User: The target is ARL14 effector protein-like, from Hydra vulgaris.

Target sequence: MANSQKCSIGINLESECHLTTYTSLVGIEPFEDILEYEREIIMWRTGLSIINIKPITCLHHKHVYLKRYTTKLTQCCNPFNTHNKTIKGSLCEINLDTAKYLCSKGKFIVPGEKLCPQCRHKLAMSEESEENKLEMKLTEDNMEK

Starting minibinder: QEEKDFLMFRMMFAIRNAYKKKKAKGGGSQRALQKAMEELSRAFKRYENKSYEELYKILEKVAERLIKRILSQ

Predicted complex (target, then binder):
């Protein structure tokens, strides 16, 4: 039995699944069958919503937004605007929690973006400052009693 | 609260798409895009204690205004 429908990622991004003509070759699965961490990565790379729907994914979009996404990210994304030149050396990939943190600070960054050492240092200083602020708040709450 | 954080991200995604559309036509400012993202983030933090539906309506209006600003540059 053939199924020629576009997967939920393809609909959301107006992007073709590869195999619209060869329906028996489309690897479609419910989004909920993907590992929880991987589902979150895909959501924070595509904007796919799970509220009030049960999304389906195809093999093509799963590979693009999960395994093959970072291979095209070959330079520092410069989230703090600390350098004008393109930096392609000594890059480290940011994880999901770091991408969420940067988004909360108004910097649109998706998990898998790359950071040069200078930007990693600034990120570490920013995260350290937030940790210190949280620790002081917890201490103040305890002292009020 | 995770749902609210993702809502803000989806609005950021819409703003970035407007920038890409403007840039493809030979316009667009990276600095203006960054300022728009920061303004959205401030609106989110100001209203994040509202219900999801109230926050959604607020952020939708803010994002719509920011998208118009980006497309006009």
């Amino acid at each position: 039995m053939a199924n020629s429908q576009k997967c939920s990622i393809g609909i959301n991004l107006e992007s073709e699944c590869h195999l619209t003509t060869y329906t028996s070759l489309v690897g479609i699965e419910p989004f909920e069958d993907i590992l929880e961490y991987e589902r979150e990565i895909i959501m924070w790379r595509t904007g796919l919503s799970i509220i009030n729907i049960k999304p389906i994914t195809c093999l093509h979009h799963k590979h693009v937004y999960l395994k093959r996404y970072t291979t095209k990210l070959t330079q520092c994304c410069n989230p703090f605007n600390t350098h004008n030149k393109t930096i392609k050396g000594s890059l480290c990939e940011i994880n999901l929690d770091t991408a969420k943190y940067l988004c909360s600070k108004g910097k649109f960054i998706v998990p898998g973006e790359k950071l040069c050492p200078q930007c990693r240092h600034k990120l570490a200083m920013s995260e350290e400052s937030e940790e210190n602020k949280l620790e002081m708040k917890l201490t103040e709450d305890n002292m009020e009693k | 609260q995770e749902e609210k954080d993702f809502l803000m991200f989806r609005m950021m995604f819409a703003i970035r798409n407007a920038y890409k559309k403007k840039k493809a036509k030979g316009g667009g400012s990276q600095r203006a895009l960054q300022k728009a993202m920061e303004e959205l983030s401030r609106a989110f933090k100001r209203y994040e204690n509202k219900s999801y539906e109230e926050l959604y309506k607020i952020l939708e209006k803010v994002a719509e205004r920011l998208i118009k600003r980006i497309l006009s540059q």

All structures and binding effects here are computed predictions, with nothing measured experimentally.

Would swapping the starting design for Phe6Ile+Phe9Leu+Glu38Ala improve binding?

Reply: No, a large setback is predicted, so the start remains the template. In the binder's first helix, Phe6 rests against target Met43, Trp44, Gly47 and Leu48, while Phe9 meets target Trp44, Cys103, Phe108 and Val110. Binder Glu38 has no steady contact. The variant cannot be placed reliably, perhaps because both rings are gone from this largely hydrophobic surface.

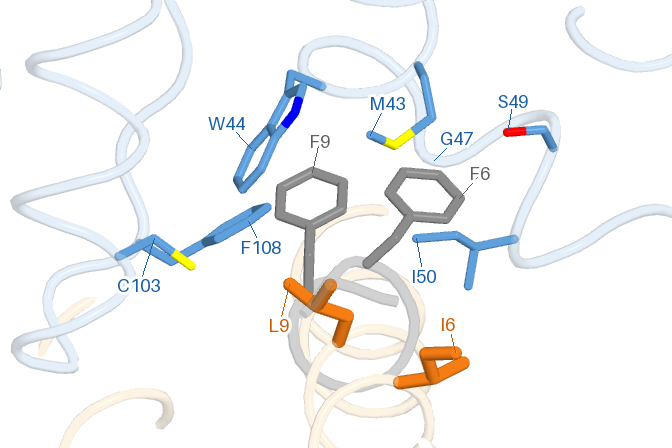
Phe6Ile and Phe9Leu near target Met43, Trp44 and Phe108, with old side chains gray, new ones orange and target residues blue. Dashes in these pictures mark polar contacts in a single prediction; only those that persist from model to model count as bonds in the text.

User: How does Phe6Leu alone compare with the template?

Reply: It falls far short in predicted affinity. Leucine keeps target Met43 but loses Trp44, Gly47 and Leu48, and a new contact between binder Phe13 and target Arg45 does not compensate. Being hydrophobic seems insufficient here: the broad, flat ring covers a patch that leucine does not.

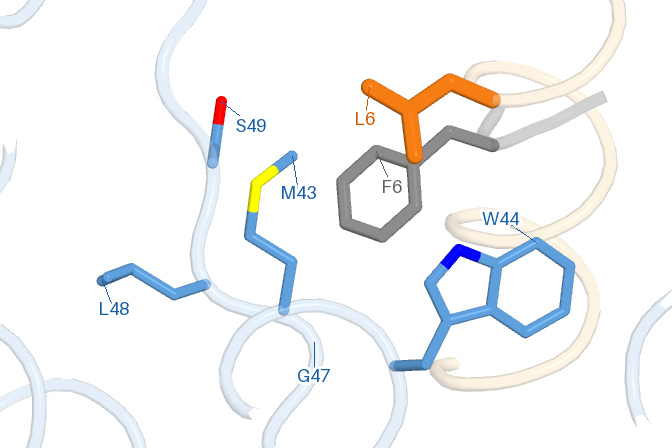
Phe6Leu beside target Met43, Trp44, Gly47 and Leu48.

User: What happens to affinity with Phe6Ile+Met37His+Lys45Thr?

Reply: Predicted affinity falls sharply. Besides losing the Phe6 ring, the binder replaces two second-helix residues: Met37, which touches target Phe108, and Lys45, which sits near target Lys105. Removing that like-charge pairing could help in principle, but no dependable complex emerges, and the effects cannot be separated.

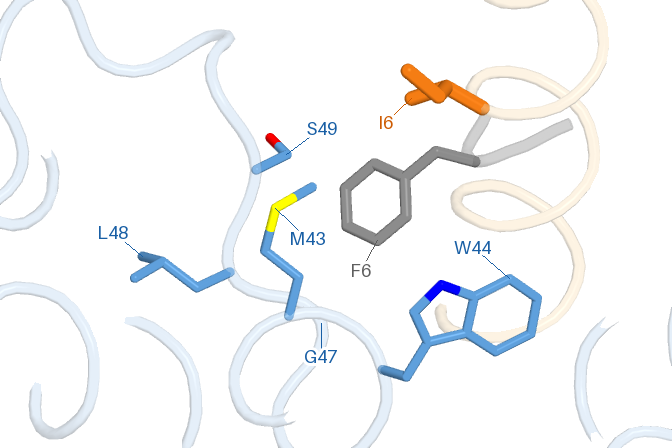
Phe6Ile with target Met43, Trp44 and Leu48.

User: Would Met37Thr by itself be an improvement?

Reply: No, it is a large computed setback. Methionine reaches target Phe108, whereas threonine meets target Gly106 instead, although binder Met8 gains target Cys103. A short, polar side chain probably covers the target's ring poorly, and threonine's branching near the backbone also suits helices less well.

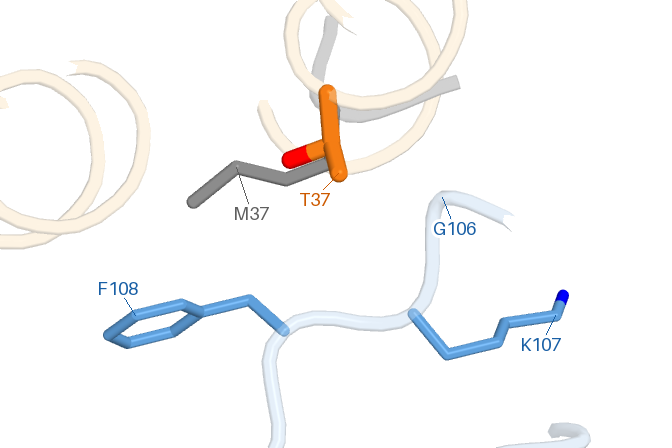
Met37Thr next to target Gly106, Lys107 and Phe108.

User: How does Phe6Tyr+Phe9Val+Met37Ile measure up to the template?

Reply: It is predicted to bind far less well. The changes add a hydroxyl to the ring beside target Met43, remove the ring between target Trp44 and Phe108, and shorten another partner of Phe108. With no trustworthy bound arrangement and no variant isolating tyrosine, the hydroxyl's own effect stays unknown.

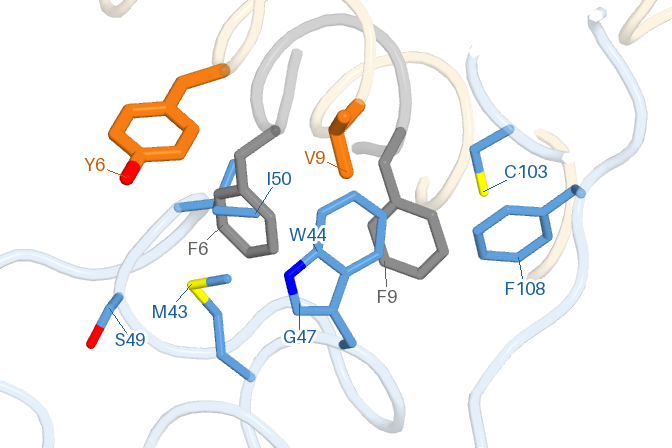
Phe6Tyr and Phe9Val among target Met43, Trp44, Cys103 and Phe108.

User: What does Phe9Ile+Met12Ala+Met37Gln do to affinity?

Reply: Modelled affinity drops steeply. In the template, first-helix Met12 lies along target Cys103, Gly106, Lys107 and Phe108, and binder Phe9 and Met37 also touch Phe108. The new contacts are too uncertain to describe, but thinning the hydrophobic cover around that ring plausibly hurts even with binder Phe6 intact.

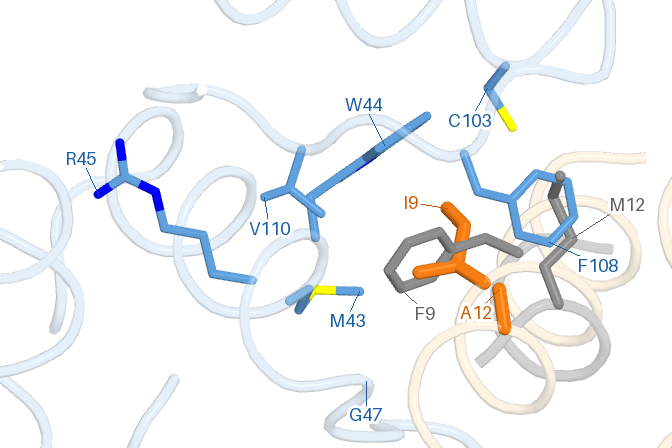
Phe9Ile and Met12Ala near target Trp44, Cys103 and Phe108.

User: Would trading the template for Gln34Phe help?

Reply: Yes, an improvement is predicted, and this becomes the template. Gln34, in the binder's second helix, only grazes target Asn81, while phenylalanine settles against that loop residue. Binder Phe13 also gains target Arg45. A ring can lie against a polar amide, so the benefit may come from extending the interface onto this loop.

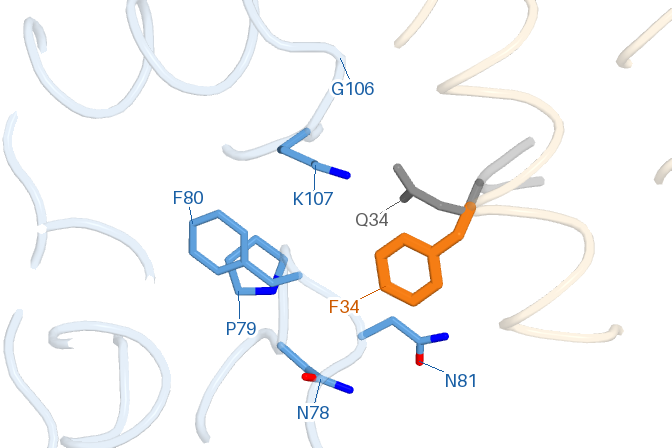
Gln34Phe beside target Asn78, Pro79, Phe80 and Asn81.

User: How does Phe13Leu compare with this template?

Reply: It matches closely in predicted affinity, and the template keeps Phe13. That first-helix ring touches target Leu13, Arg45, Thr46 and Phe108; leucine retains only Thr46 and Phe108. Elsewhere, binder Phe9 and Met12 lose target Cys103, but binder Met8 picks it up and Arg10 hydrogen-bonds to the target's Gly47 backbone. Such gains and losses may roughly cancel.

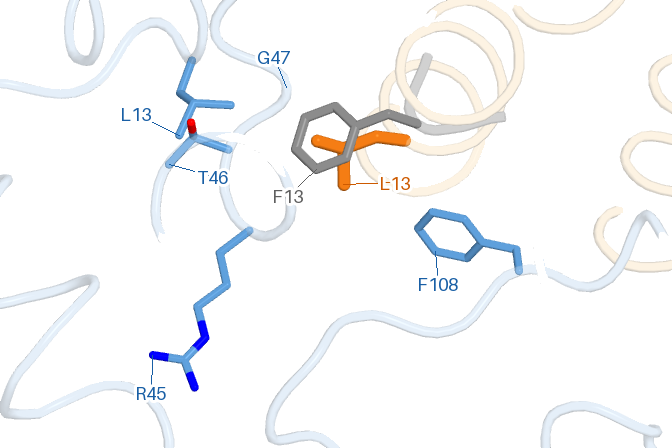
Phe13Leu with target Leu13, Arg45, Thr46 and Phe108.

User: What happens when Met8Phe+Phe9Tyr+Tyr52Phe is introduced?

Reply: Computed affinity falls a long way. Beforehand, binder Met8 just brushes target Cys103 and Gly106, and third-helix Tyr52 leans on target Ile51. Extra bulk at binder position 8 or a hydroxyl in Phe9's hydrophobic surroundings could interfere, but the variant has no convincing placement to reveal the cause.

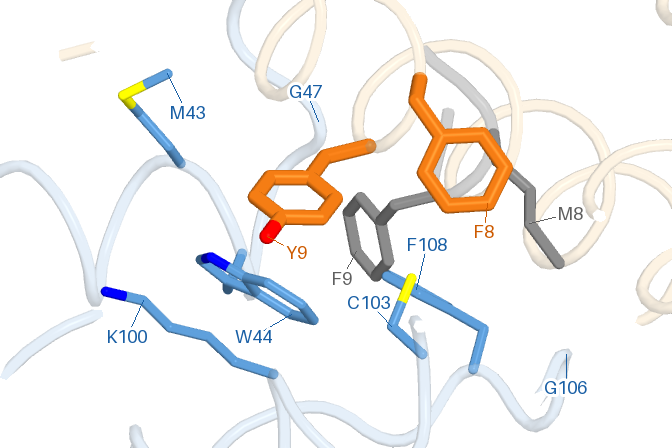
Met8Phe and Phe9Tyr near target Trp44, Cys103, Gly106 and Phe108.

User: Would Phe9His+Phe13Leu+Ser41Asn make a better binder?

Reply: No, the prediction is a setback. Binder His9 keeps target Trp44, Phe108 and Val110 and hydrogen-bonds to the Trp44 backbone, but loses Cys103. Binder Leu13 holds only target Phe108, while Asn41 sits more firmly on target Gly106 than serine does. Binder Arg16 gains a salt bridge to target Glu113. Since Phe13Leu alone is tolerated, the more polar histidine is a reasonable suspect, though it is not isolated.

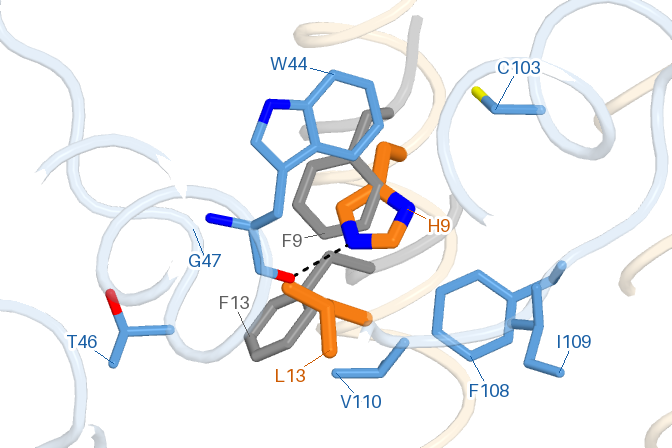
Phe9His and Phe13Leu among target Trp44, Thr46, Phe108 and Val110.

User: Where does Phe6Val stand relative to the template?

Reply: Far below it in predicted affinity, and without a well-defined binding position. Valine is hydrophobic but probably too small to span target Met43, Trp44, Gly47 and Leu48, in keeping with the leucine trial.

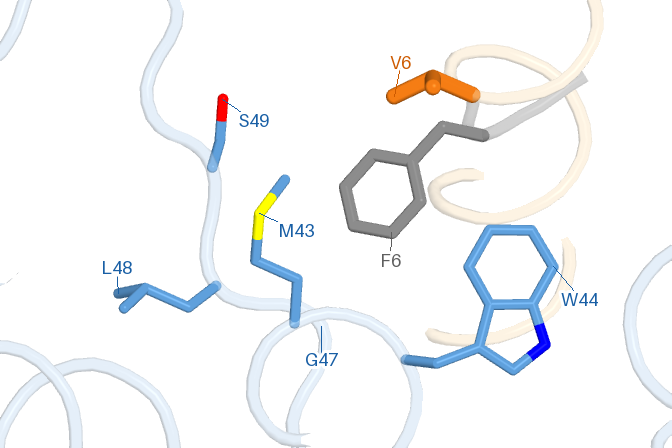
Phe6Val facing target Met43, Trp44, Gly47 and Leu48.

User: How does affinity respond to Phe6Asp?

Reply: It is expected to fall steeply, and the complex is again uncertain. Aspartate removes the ring and offers a negative charge to a mostly nonpolar patch, where shedding its surrounding water would probably be costly.

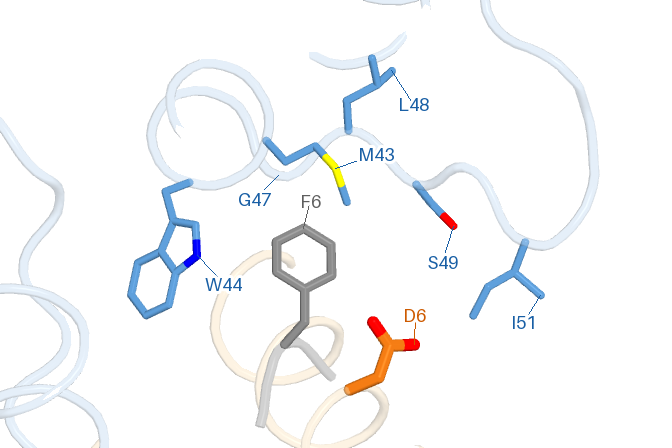
Phe6Asp near target Met43, Trp44, Leu48 and Ile51.

User: Would switching to Asp5Tyr+Gln30Arg+Met37Phe improve binding?

Reply: Yes, predicted binding improves, and all three changes join Gln34Phe in the template. Binder Asp5 only skims target Trp44, whereas Tyr5 rests on target Ser104. Second-helix Arg30 replaces glutamine's faint contacts with a hydrogen bond to target Asn81. Binder Phe37 keeps methionine's partner, target Phe108, now ring against ring. Any of these may contribute, even as binder Phe9 loses target Val110 and Met12 loses target Cys103.

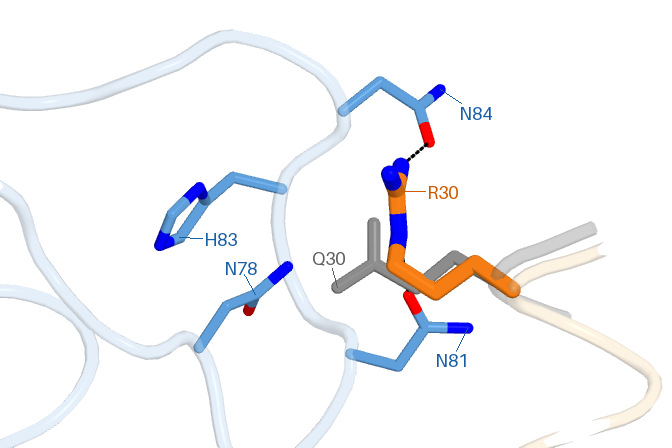
Gln30Arg beside target Asn78, Asn81, His83 and Asn84.

User: How does Met8Arg+Asn17Arg+Phe37Gln compare?

Reply: It falls far short of the template in the prediction. Binder Arg8 scarcely reaches target Cys103, which methionine covers. Arg17 gains target Leu13 and a hydrogen bond to the target's Asn12 backbone, where asparagine has no steady partner. Binder Gln37 still meets target Phe108, though with a polar group. The whole binder shifts, losing Tyr5's contact with target Ser104 and Glu2's salt bridge to target Lys100, and the new contacts apparently cannot make up for this.

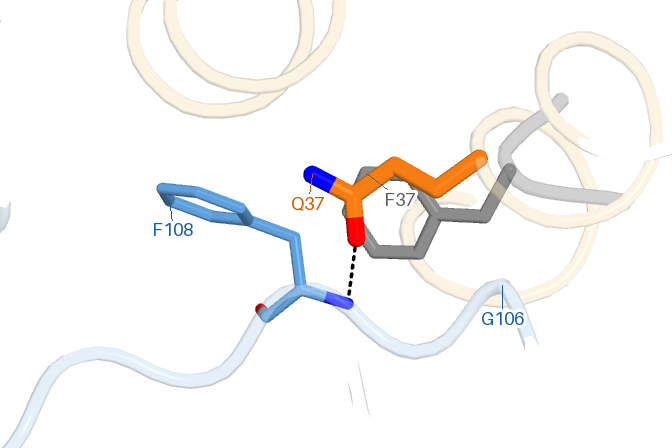
Phe37Gln with target Gly106 and Phe108.

User: What is the effect of Arg10Met+Glu38Asp+Lys45Met on affinity?

Reply: Predicted affinity falls. Binder Met10 lies against target Gly47 and Ser49 just as arginine does, Asp38 stays marginally in touch with target Lys107, and Met45 gives up only a glancing contact with target Ser104. These contacts do not explain the decline.

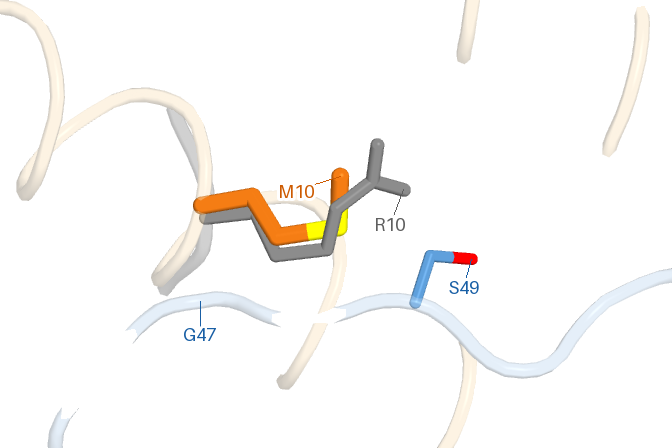
Arg10Met beside target Gly47 and Ser49.

User: Would replacing the template with Phe13Gln+Arg16Val+Arg30Thr be a gain?

Reply: No, it is a large modelled setback. Binder Gln13 keeps target Phe108 but loses Leu13, Arg45 and Thr46. Val16, like arginine, touches target Phe108, while Thr30 loses the hydrogen bond to target Asn81. Reduced hydrophobic cover and a looser hold on the loop may both matter.

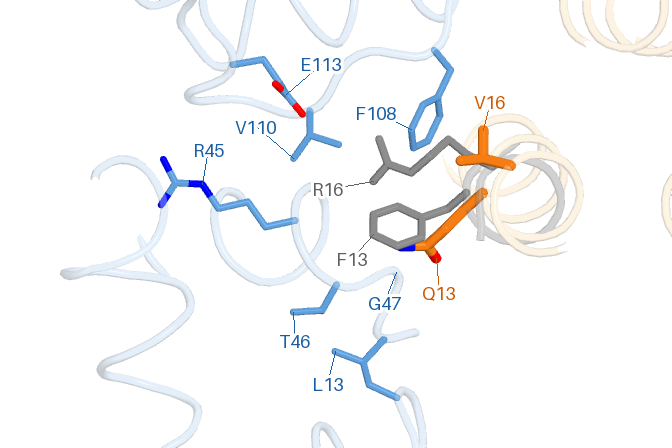
Phe13Gln and Arg16Val near target Leu13, Thr46, Phe108 and Glu113.

User: What happens to affinity with Glu2Ala+Met8Arg+Phe9His?

Reply: It is predicted to drop sharply. Binder Ala2 escapes the like charge of target Glu40 but forfeits the salt bridge to target Lys100. Position 8 trades target Cys103 for Ser104. Binder His9 again hydrogen-bonds to the target's Trp44 backbone while losing Cys103, and Arg30 loses its bond to target Asn81. Uncovering Cys103 may contribute, but no single change can be blamed.

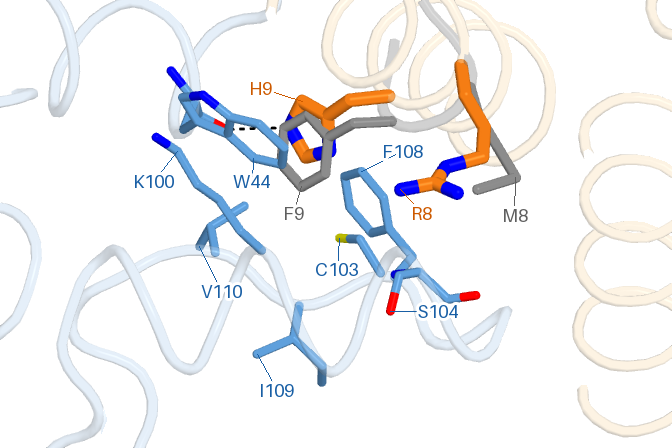
Met8Arg and Phe9His among target Trp44, Cys103, Ser104 and Phe108.

User: Which design is best overall, and what does this target want?

Reply: The best carries Asp5Tyr+Gln30Arg+Gln34Phe+Met37Phe. It is predicted to bind far better than the start, with a confidently modelled interface.

Final sequence: QEEKYFLMFRMMFAIRNAYKKKKAKGGGSRRALFKAFEELSRAFKRYENKSYEELYKILEKVAERLIKRILSQ

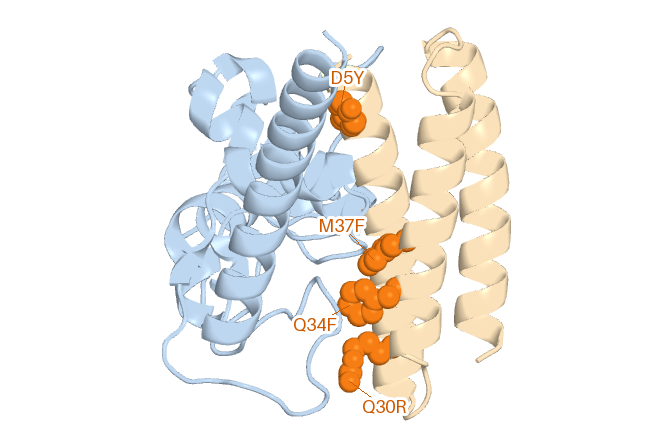
The final complex, with the target pale blue, the binder pale orange and side chains that differ from the start as orange spheres.

The predictions favor a hydrophobic first-helix face against target Trp44 and Phe108. Binder Phe6 is the clearest requirement, since leucine, valine and aspartate each cost heavily on their own. Phe9 and Met12 also look worth keeping, though that evidence comes from combined changes, while position 13 accepts phenylalanine or leucine.

On the binder's second helix, they favor a large nonpolar residue at position 37, methionine or phenylalanine, against target Phe108, and phenylalanine at 34 against target Pro79 and Asn81. Binder Tyr5 on target Ser104 and Arg30 hydrogen-bonding to target Asn81 are supported only as a set with Phe37.

They disfavor removing the binder's ring at position 6 or putting threonine at 37 and, less certainly, histidine at 9 or arginine at 8. Above all, they favor preserving hydrophobic coverage over trading it for extra hydrogen bonds.